The target was a histidine kinase domain-containing protein.

Target sequence: MLRDISDRKQTENLIKASLKEKEMLLKEIHHRVKNNLQIVSSLLSLQSAYINDAAVRAVFKDSQSRVESMAFMHEHLYQSKDLEKIDLASYIQTLAANLFISYGVNSHTIGLNIGVDNVFLNIDTAIPCGLIVNELVSNALKHAFPAGLKGQINISLQPESDSELLLIVSDNGIGFPENLDFRNTATLGLRLVNTLTAQLGGTIELLRGAGTSFRITFGKGG

Starting binder sequence: EEEERERRERRIEELLERLEEDARLYSSVFKLPYILYKLTVELLEKHADGGDESSEEFREMVREFKRRMQRVIERLEEFLEEIEEKIEEFKRRR

Folding the sequences together gives this model.
Amino acid sequence: MLRDISDRKQTENLIKASLKEKEMLLKEIHHRVKNNLQIVSSLLSLQSAYINDAAVRAVFKDSQSRVESMAFMHEHLYQSKDLEKIDLASYIQTLAANLFISYGVNSHTIGLNIGVDNVFLNIDTAIPCGLIVNELVSNALKHAFPAGLKGQINISLQPESDSELLLIVSDNGIGFPENLDFRNTATLGLRLVNTLTAQLGGTIELLRGAGTSFRITFGKGG
Amino acid sequence: EEEERERRERRIEELLERLEEDARLYSSVFKLPYILYKLTVELLEKHADGGDESSEEFREMVREFKRRMQRVIERLEEFLEEIEEKIEEFKRRR
Repeated sequence: MLRDISDRKQTENLIKASLKEKEMLLKEIHHRVKNNLQIVSSLLSLQSAYINDAAVRAVFKDSQSRVESMAFMHEHLYQSKDLEKIDLASYIQTLAANLFISYGVNSHTIGLNIGVDNVFLNIDTAIPCGLIVNELVSNALKHAFPAGLKGQINISLQPESDSELLLIVSDNGIGFPENLDFRNTATLGLRLVNTLTAQLGGTIELLRGAGTSFRITFGKGG
Repeated sequence: EEEERERRERRIEELLERLEEDARLYSSVFKLPYILYKLTVELLEKHADGGDESSEEFREMVREFKRRMQRVIERLEEFLEEIEEKIEEFKRRR
């Protein structure tokens, strides 16, 4: 009897220790991600403070801004209940809304249309996809509608085949500069878009005309 | 009593599933700072090649930035490996 109680108590203690260890690791992972992104942001900020050249300082400030976007995406996705099936419609809507707030844009000046219907992706595909949207929408908000020009930004993500998706980010603004090659540009944002597209194993195409349209084809992942 | 044990066992499985999900989130998010670091260095080095900078002072700044960022990246990779090892250890349970 005393031996049975001791064995059962020892088993209960082992289970409790296992639960606590796993809960501690969950908490540590979340805190470590937040802390590490903060460290990266702080390093970029400190380096920019030592720089006299405005072009070089802008590179560090642009990089810091992207780290902050990554931190926002991580926090949003961390709240998700299923990281194997991320609802891209909700995710893209949240990213775009945050960008409109950050640029001080209301929907009466620049409209936002999002056509993402029943697209669910794993985290390894969703994160690069969301960052590409973040960069392309940011470009449109910064450059497509100068001096209070009104217009529209469209985001669509639709199946192109059983295994591939087509992402389109377009605007009806003043258009992408004729003298710039988006594949070989000095801007950090477009370099990131090209890198992330390659990471997805995808292709990217720029359509000029009445505005700017980027078309990106990539695998659903999995 | 048996129901309580089953509830605890379900909780352990839920925690393991979440740990695997969080490790994937960490790994995926961490790839982005690494990509960003590489692109930042590329832009800085391209600027040095095309500019009228004090090349040694600027190059030393870029080297120091690279050194600091590489240490951060190495720590993150080590932590990810530690997480993955711990998760595999938990999966081998009993």

All structures and binding effects here were computed, and only experiments could confirm them.

## Step 1: L36->S + K86->W

With these binder mutations, predicted affinity fell sharply, and the starting design remained the running best. L36 had rested against target S63, R66, M70 and L188, and K86 against target L25. The mutant could not be placed reliably. Serine offers little nonpolar surface and tryptophan needs room, so either could have been responsible.

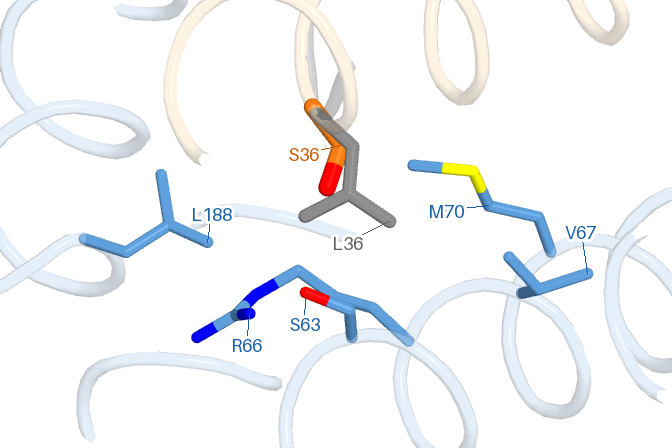
Binder L36->S near target S63, R66, M70 and L188, with the old side chain gray, the new one orange and target residues blue. Only one of the repeated predictions is pictured each time, with dashes for its possible hydrogen bonds; only those that persist from model to model count as bonds in the text.

## Step 2: E1->W + D22->F

Predicted affinity fell, and the pair was dropped. W1 still touched target R8 but could not keep glutamate's salt bridge. F22 retained target L26, I29 and Y78 and added L83, while binder R11 lost its salt bridge to target E23. The lost charge pairs may have outweighed the added nonpolar contact.

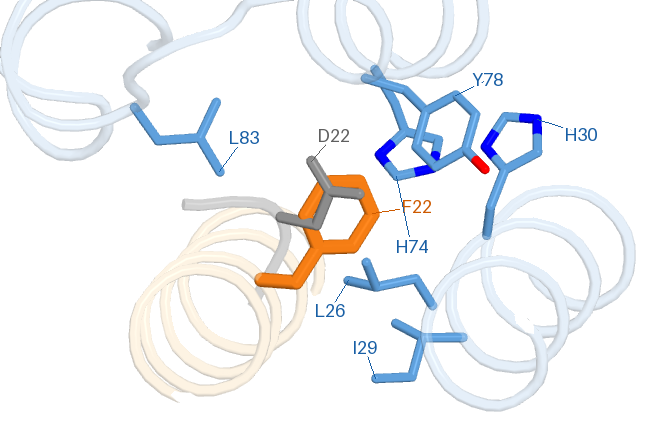
Binder D22->F near target L26, I29, Y78 and L83.

## Step 3: R11->I + Y26->R

A steep fall in predicted affinity ruled out these mutations. R11 had touched target L19 and paired with E23; Y26 had contacted target V33 and hydrogen-bonded to N36. No dependable complex emerged, but losing a salt bridge and putting charge beside valine were both plausible costs.

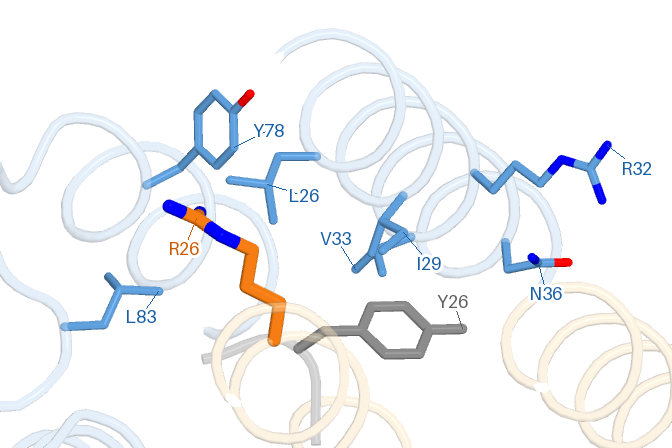
Binder Y26->R near target R32, V33 and N36.

## Step 4: I83->M

This mutation lowered predicted affinity and was discarded. I83, on the binder's second helix, had leaned against target I29. Methionine's placement was uncertain. Since both side chains are nonpolar, isoleucine's compact, branched shape probably mattered.

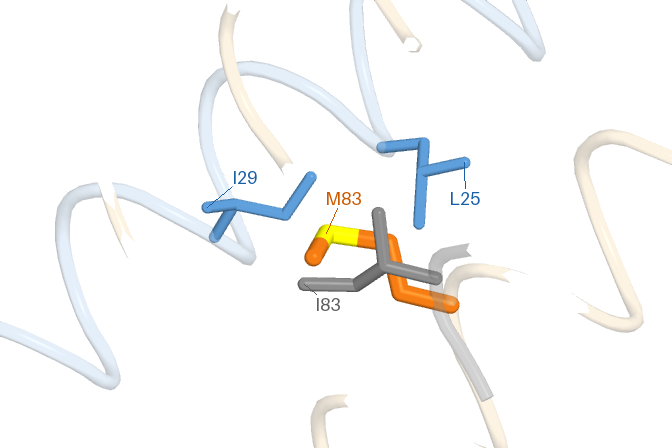
Binder I83->M near target L25 and I29.

## Step 5: L32->A

Predicted affinity rose, making this the running best. L32, on the first helix, had reached target M70, I127 and L131, whereas alanine touched only M70. Nearby, binder Y26, S28 and F30 gained contacts with target I29, I123 and V33, respectively, although Y26 lost its hydrogen bond. The smaller side chain may have let the helix settle more comfortably.

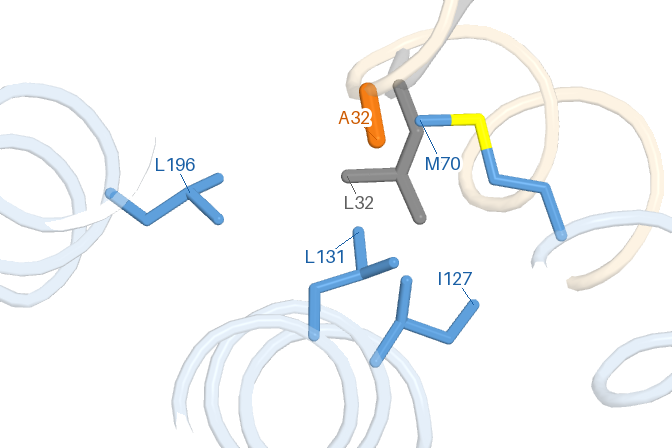
Binder L32->A near target M70, I127 and L131.

## Step 6: V29->I + I35->Y

The pair caused a large drop in predicted affinity and was set aside. V29 had sat against target H74, and I35 against target L192 and T195. The model gave no trustworthy arrangement. Both replacements were larger, suggesting crowding at one site or both.

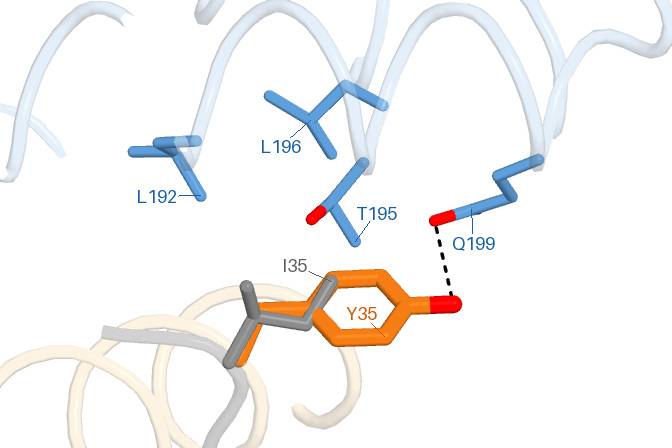
Binder I35->Y near target L192, T195, L196 and Q199.

## Step 7: E9->W + F30->H

Predicted affinity fell far below the running best. E9 had only grazed target I15, while F30 lay against target V33, N36 and L37. The binding mode became uncertain. A more polar ring may have suited that largely nonpolar patch poorly, though tryptophan could also have contributed.

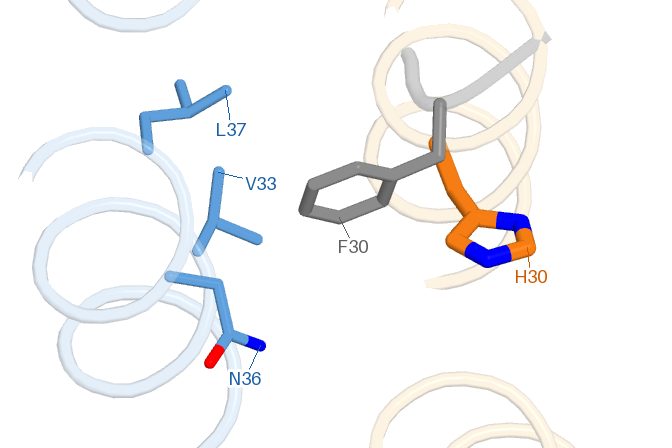
Binder F30->H near target V33, N36 and L37.

## Step 8: M61->L

Predicted affinity dropped steeply, so methionine stayed. M61 had contacted target I51 and F60; leucine kept I51 but exchanged F60 for Y50. Elsewhere, binder K31 lost its salt bridge to target D124. Methionine's longer, flexible chain was probably better able to reach F60.

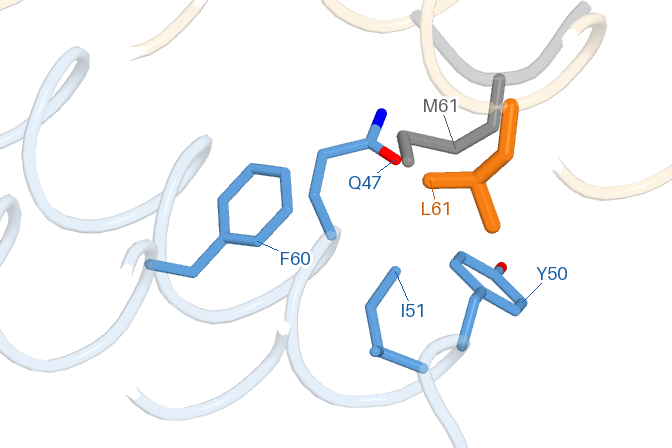
Binder M61->L near target Y50, I51 and F60.

## Step 9: L43->E

This mutation brought a large fall in predicted affinity and was rejected. L43 had nestled against target V59, L188 and R191, and the mutant had no well-defined placement. Despite the nearby arginine, a carboxylate probably fitted badly among the nonpolar side chains.

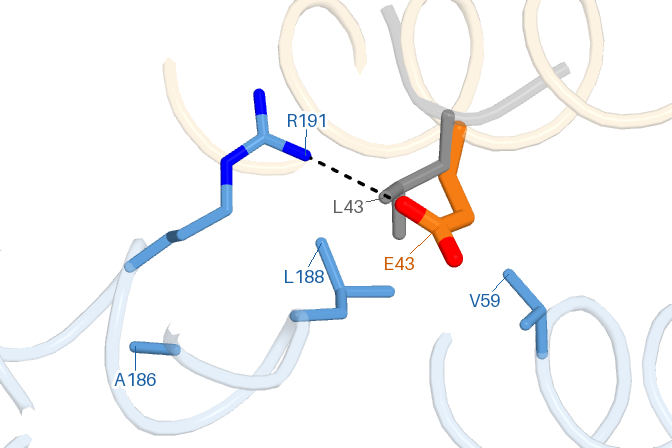
Binder L43->E near target V59, A186, L188 and R191.

## Step 10: L16->I + K46->E

Predicted affinity rose, and both mutations entered the running best. L16 had lacked a steady contact, whereas I16 touched target K22. K46 had placed a positive charge near target R191, and E46 formed a salt bridge there instead. Turning repulsion into attraction was a likely benefit, although neither mutation was tested alone.

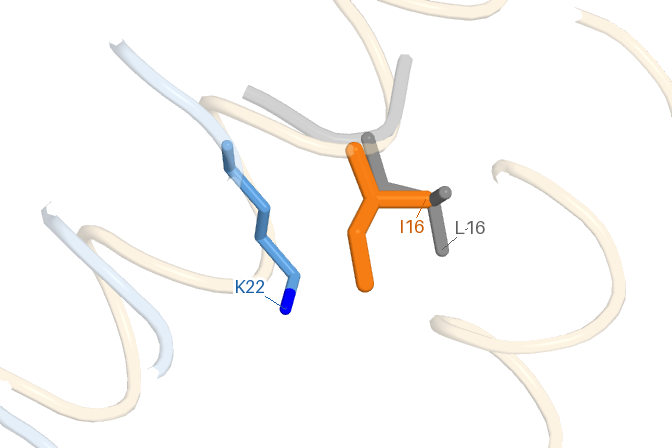
Binder L16->I beside target K22.

## Step 11: F65->M + L76->V

The running best was unchanged after predicted affinity fell sharply. On the second helix, F65 had covered target L44, Q47 and F60, and L76 had met target N36. The new complex could not be modelled with confidence. Losing the broad ring or shortening the leucine may have left gaps.

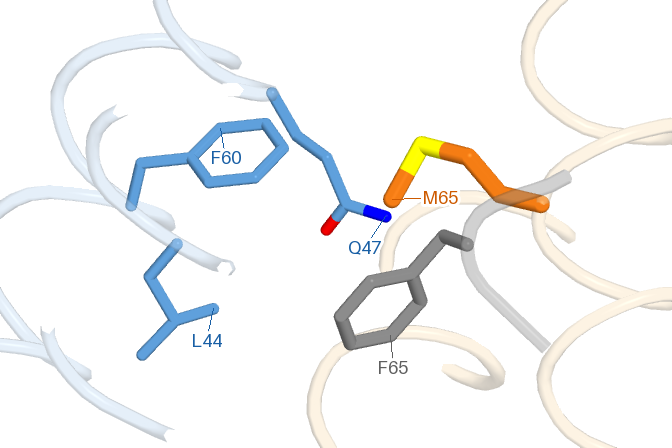
Binder F65->M near target L44, Q47 and F60.

## Step 12: D22->H + R93->E

These mutations raised predicted affinity and were carried forward. H22 kept aspartate's contacts with target L26 and I29 and added Y78. E93 gave up arginine's salt bridge to target E21 and merely brushed K22. A largely neutral ring may have suited the nonpolar patch better than aspartate. However, phenylalanine had appeared there in an unfavorable pair, and neither ring was tested alone.

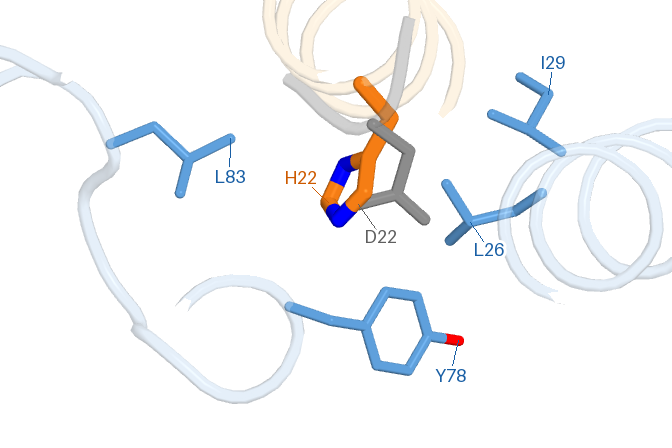
Binder D22->H near target L26, I29, Y78 and L83.

## Step 13: E9->R + S28->E

Predicted affinity was essentially unchanged, and the pair was not kept. R9 skimmed target T11 and I15, where E9 had made no lasting contact. E28 still touched target I123 but replaced serine's hydrogen bond to D124 with contact between like charges, and binder K31 lost its bridge to D124. The contacts did not explain why this cost so little.

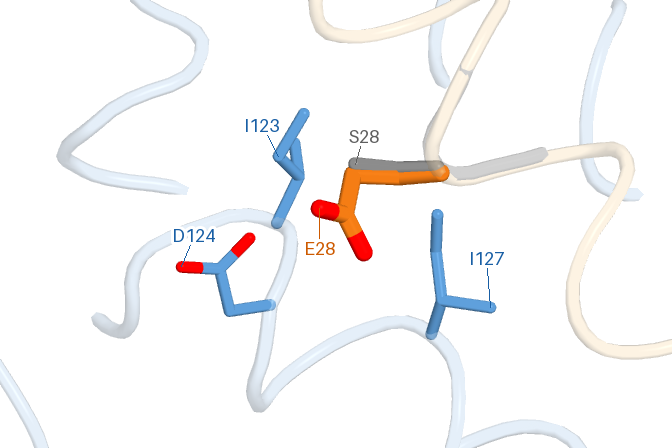
Binder S28->E near target I123, D124 and I127.

## Step 14: R8->M

Predicted affinity held about level, so the binder retained R8. Arginine had paired with target E12 and touched I15. Methionine lost the salt bridge, kept I15 and added L19, suggesting an even trade between charge pairing and nonpolar contact.

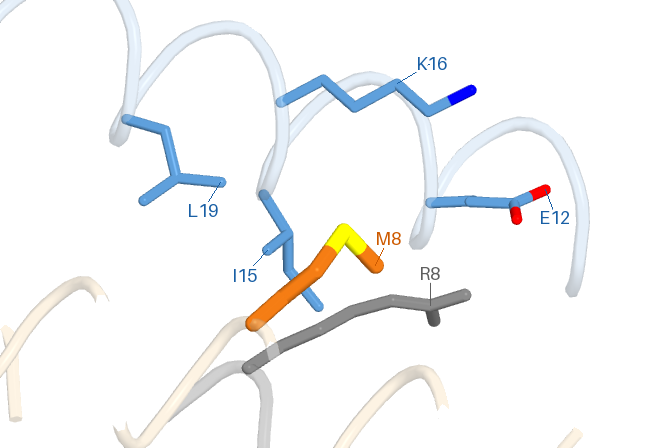
Binder R8->M near target E12, I15 and L19.

## Step 15: L43->E

On the updated running best, this mutation again lowered predicted affinity and was dropped. Glutamate kept target V59 and formed a salt bridge with R191, but lost leucine's contacts with A186 and L188. Binder E46 also lost its own bridge to R191. Nonpolar contact had apparently been sacrificed just to change the arginine's partner.

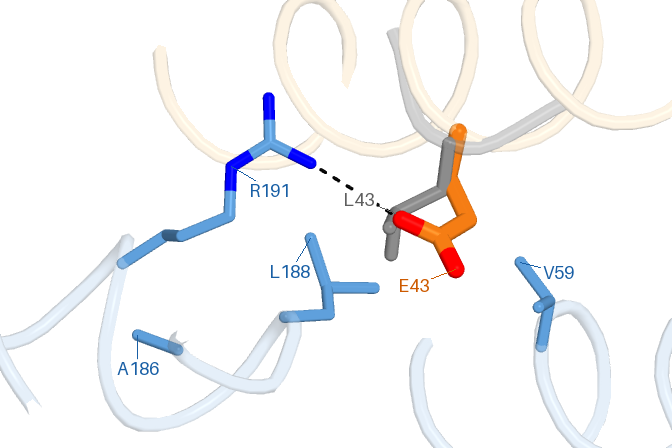
Binder L43->E beside target V59, A186, L188 and R191.

## Step 16: L25->E + L43->E + M61->L

Predicted affinity plunged, and none of the mutations was retained. Binder L25 had contacted target H74, L83 and I123, while L43 and M61 held their earlier sites. No reliable structure resulted. L43->E and M61->L had each been unfavorable alone, so the effect of a charge at position 25 remained unknown.

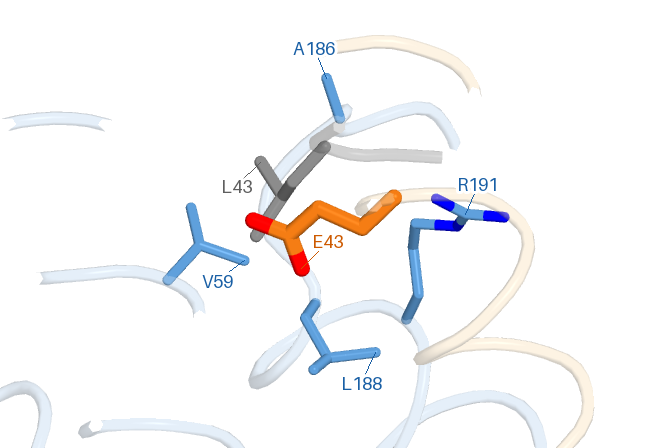
Binder L43->E, one of the mutations in this step, near target V59, L188 and R191.

## Step 17: T40->I + L43->E

A large fall in predicted affinity left the running best in place. I40 touched target L44 and S63 but could not make threonine's hydrogen bond to S63. E43 contacted target V59 and L188 and paired with R191, yet lost A186. The missing hydrogen bond may have added to the cost of glutamate.

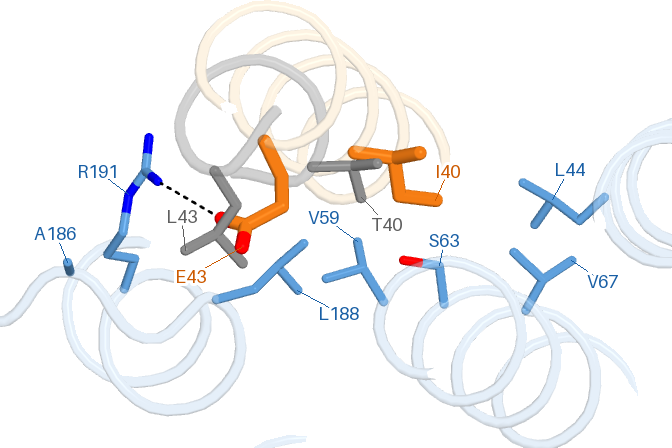
Binder T40->I and L43->E near target L44, V59, S63, L188 and R191.

## Step 18: L15->V + E21->L + P33->L

Predicted affinity rose, and all three mutations were kept. V15 retained target L19 and K22 but no longer reached E23. L21 removed a negative charge near target D82 and contacted L83 and E84. L33 kept proline's contact with target M70 and added V40. Less repulsion, added nonpolar contact and removal of a proline from the helix could each have helped.

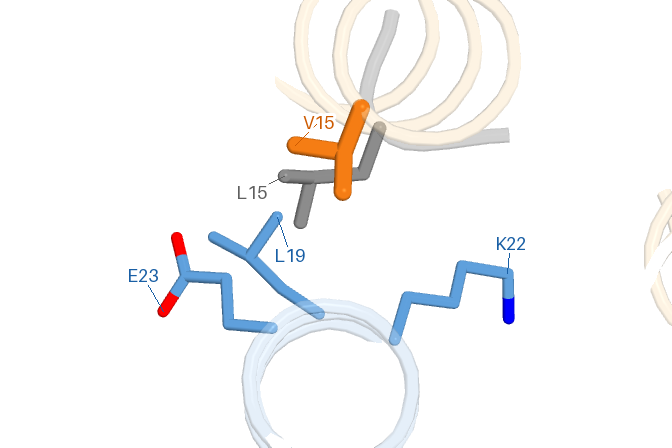
Binder L15->V near target L19, K22 and E23.

## What the predictions favor

The best design overall came from step 18, with a confidently modelled interface and predicted affinity far above the start. It carried L15->V + L16->I + E21->L + D22->H + L32->A + P33->L + K46->E + R93->E.

Final binder sequence: EEEERERRERRIEEVIERLELHARLYSSVFKALYILYKLTVELLEEHADGGDESSEEFREMVREFKRRMQRVIERLEEFLEEIEEKIEEFKRER

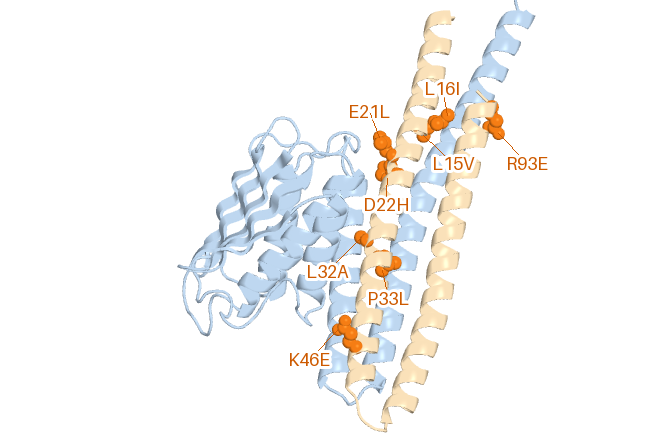
The final complex, with the target pale blue, the binder pale orange and side chains that differ from the start as orange spheres.

The predictions favor a mostly nonpolar binder face with carefully matched side-chain sizes. Single mutations gave the clearest evidence: leucine at 43 against target V59, A186 and L188, methionine at 61 reaching target F60, isoleucine at 83 against target I29, and a small alanine at 32 beside target M70.

Combined mutations gave weaker support for keeping nonpolar or aromatic side chains at binder L25, Y26, V29, F30, I35, L36, F65 and L76, and a hydroxyl at 40 for target S63. They also favored glutamate at 46 facing target R191, histidine at 22 near target Y78, and leucines at 21 and 33. Binder position 8 accepted either arginine or methionine.

The predictions argue against glutamate at 43, even when it forms a salt bridge, and against assuming that similar nonpolar residues are interchangeable. Extra bulk around positions 29 to 35 also calls for caution, except at 33, where leucine was part of a favorable set.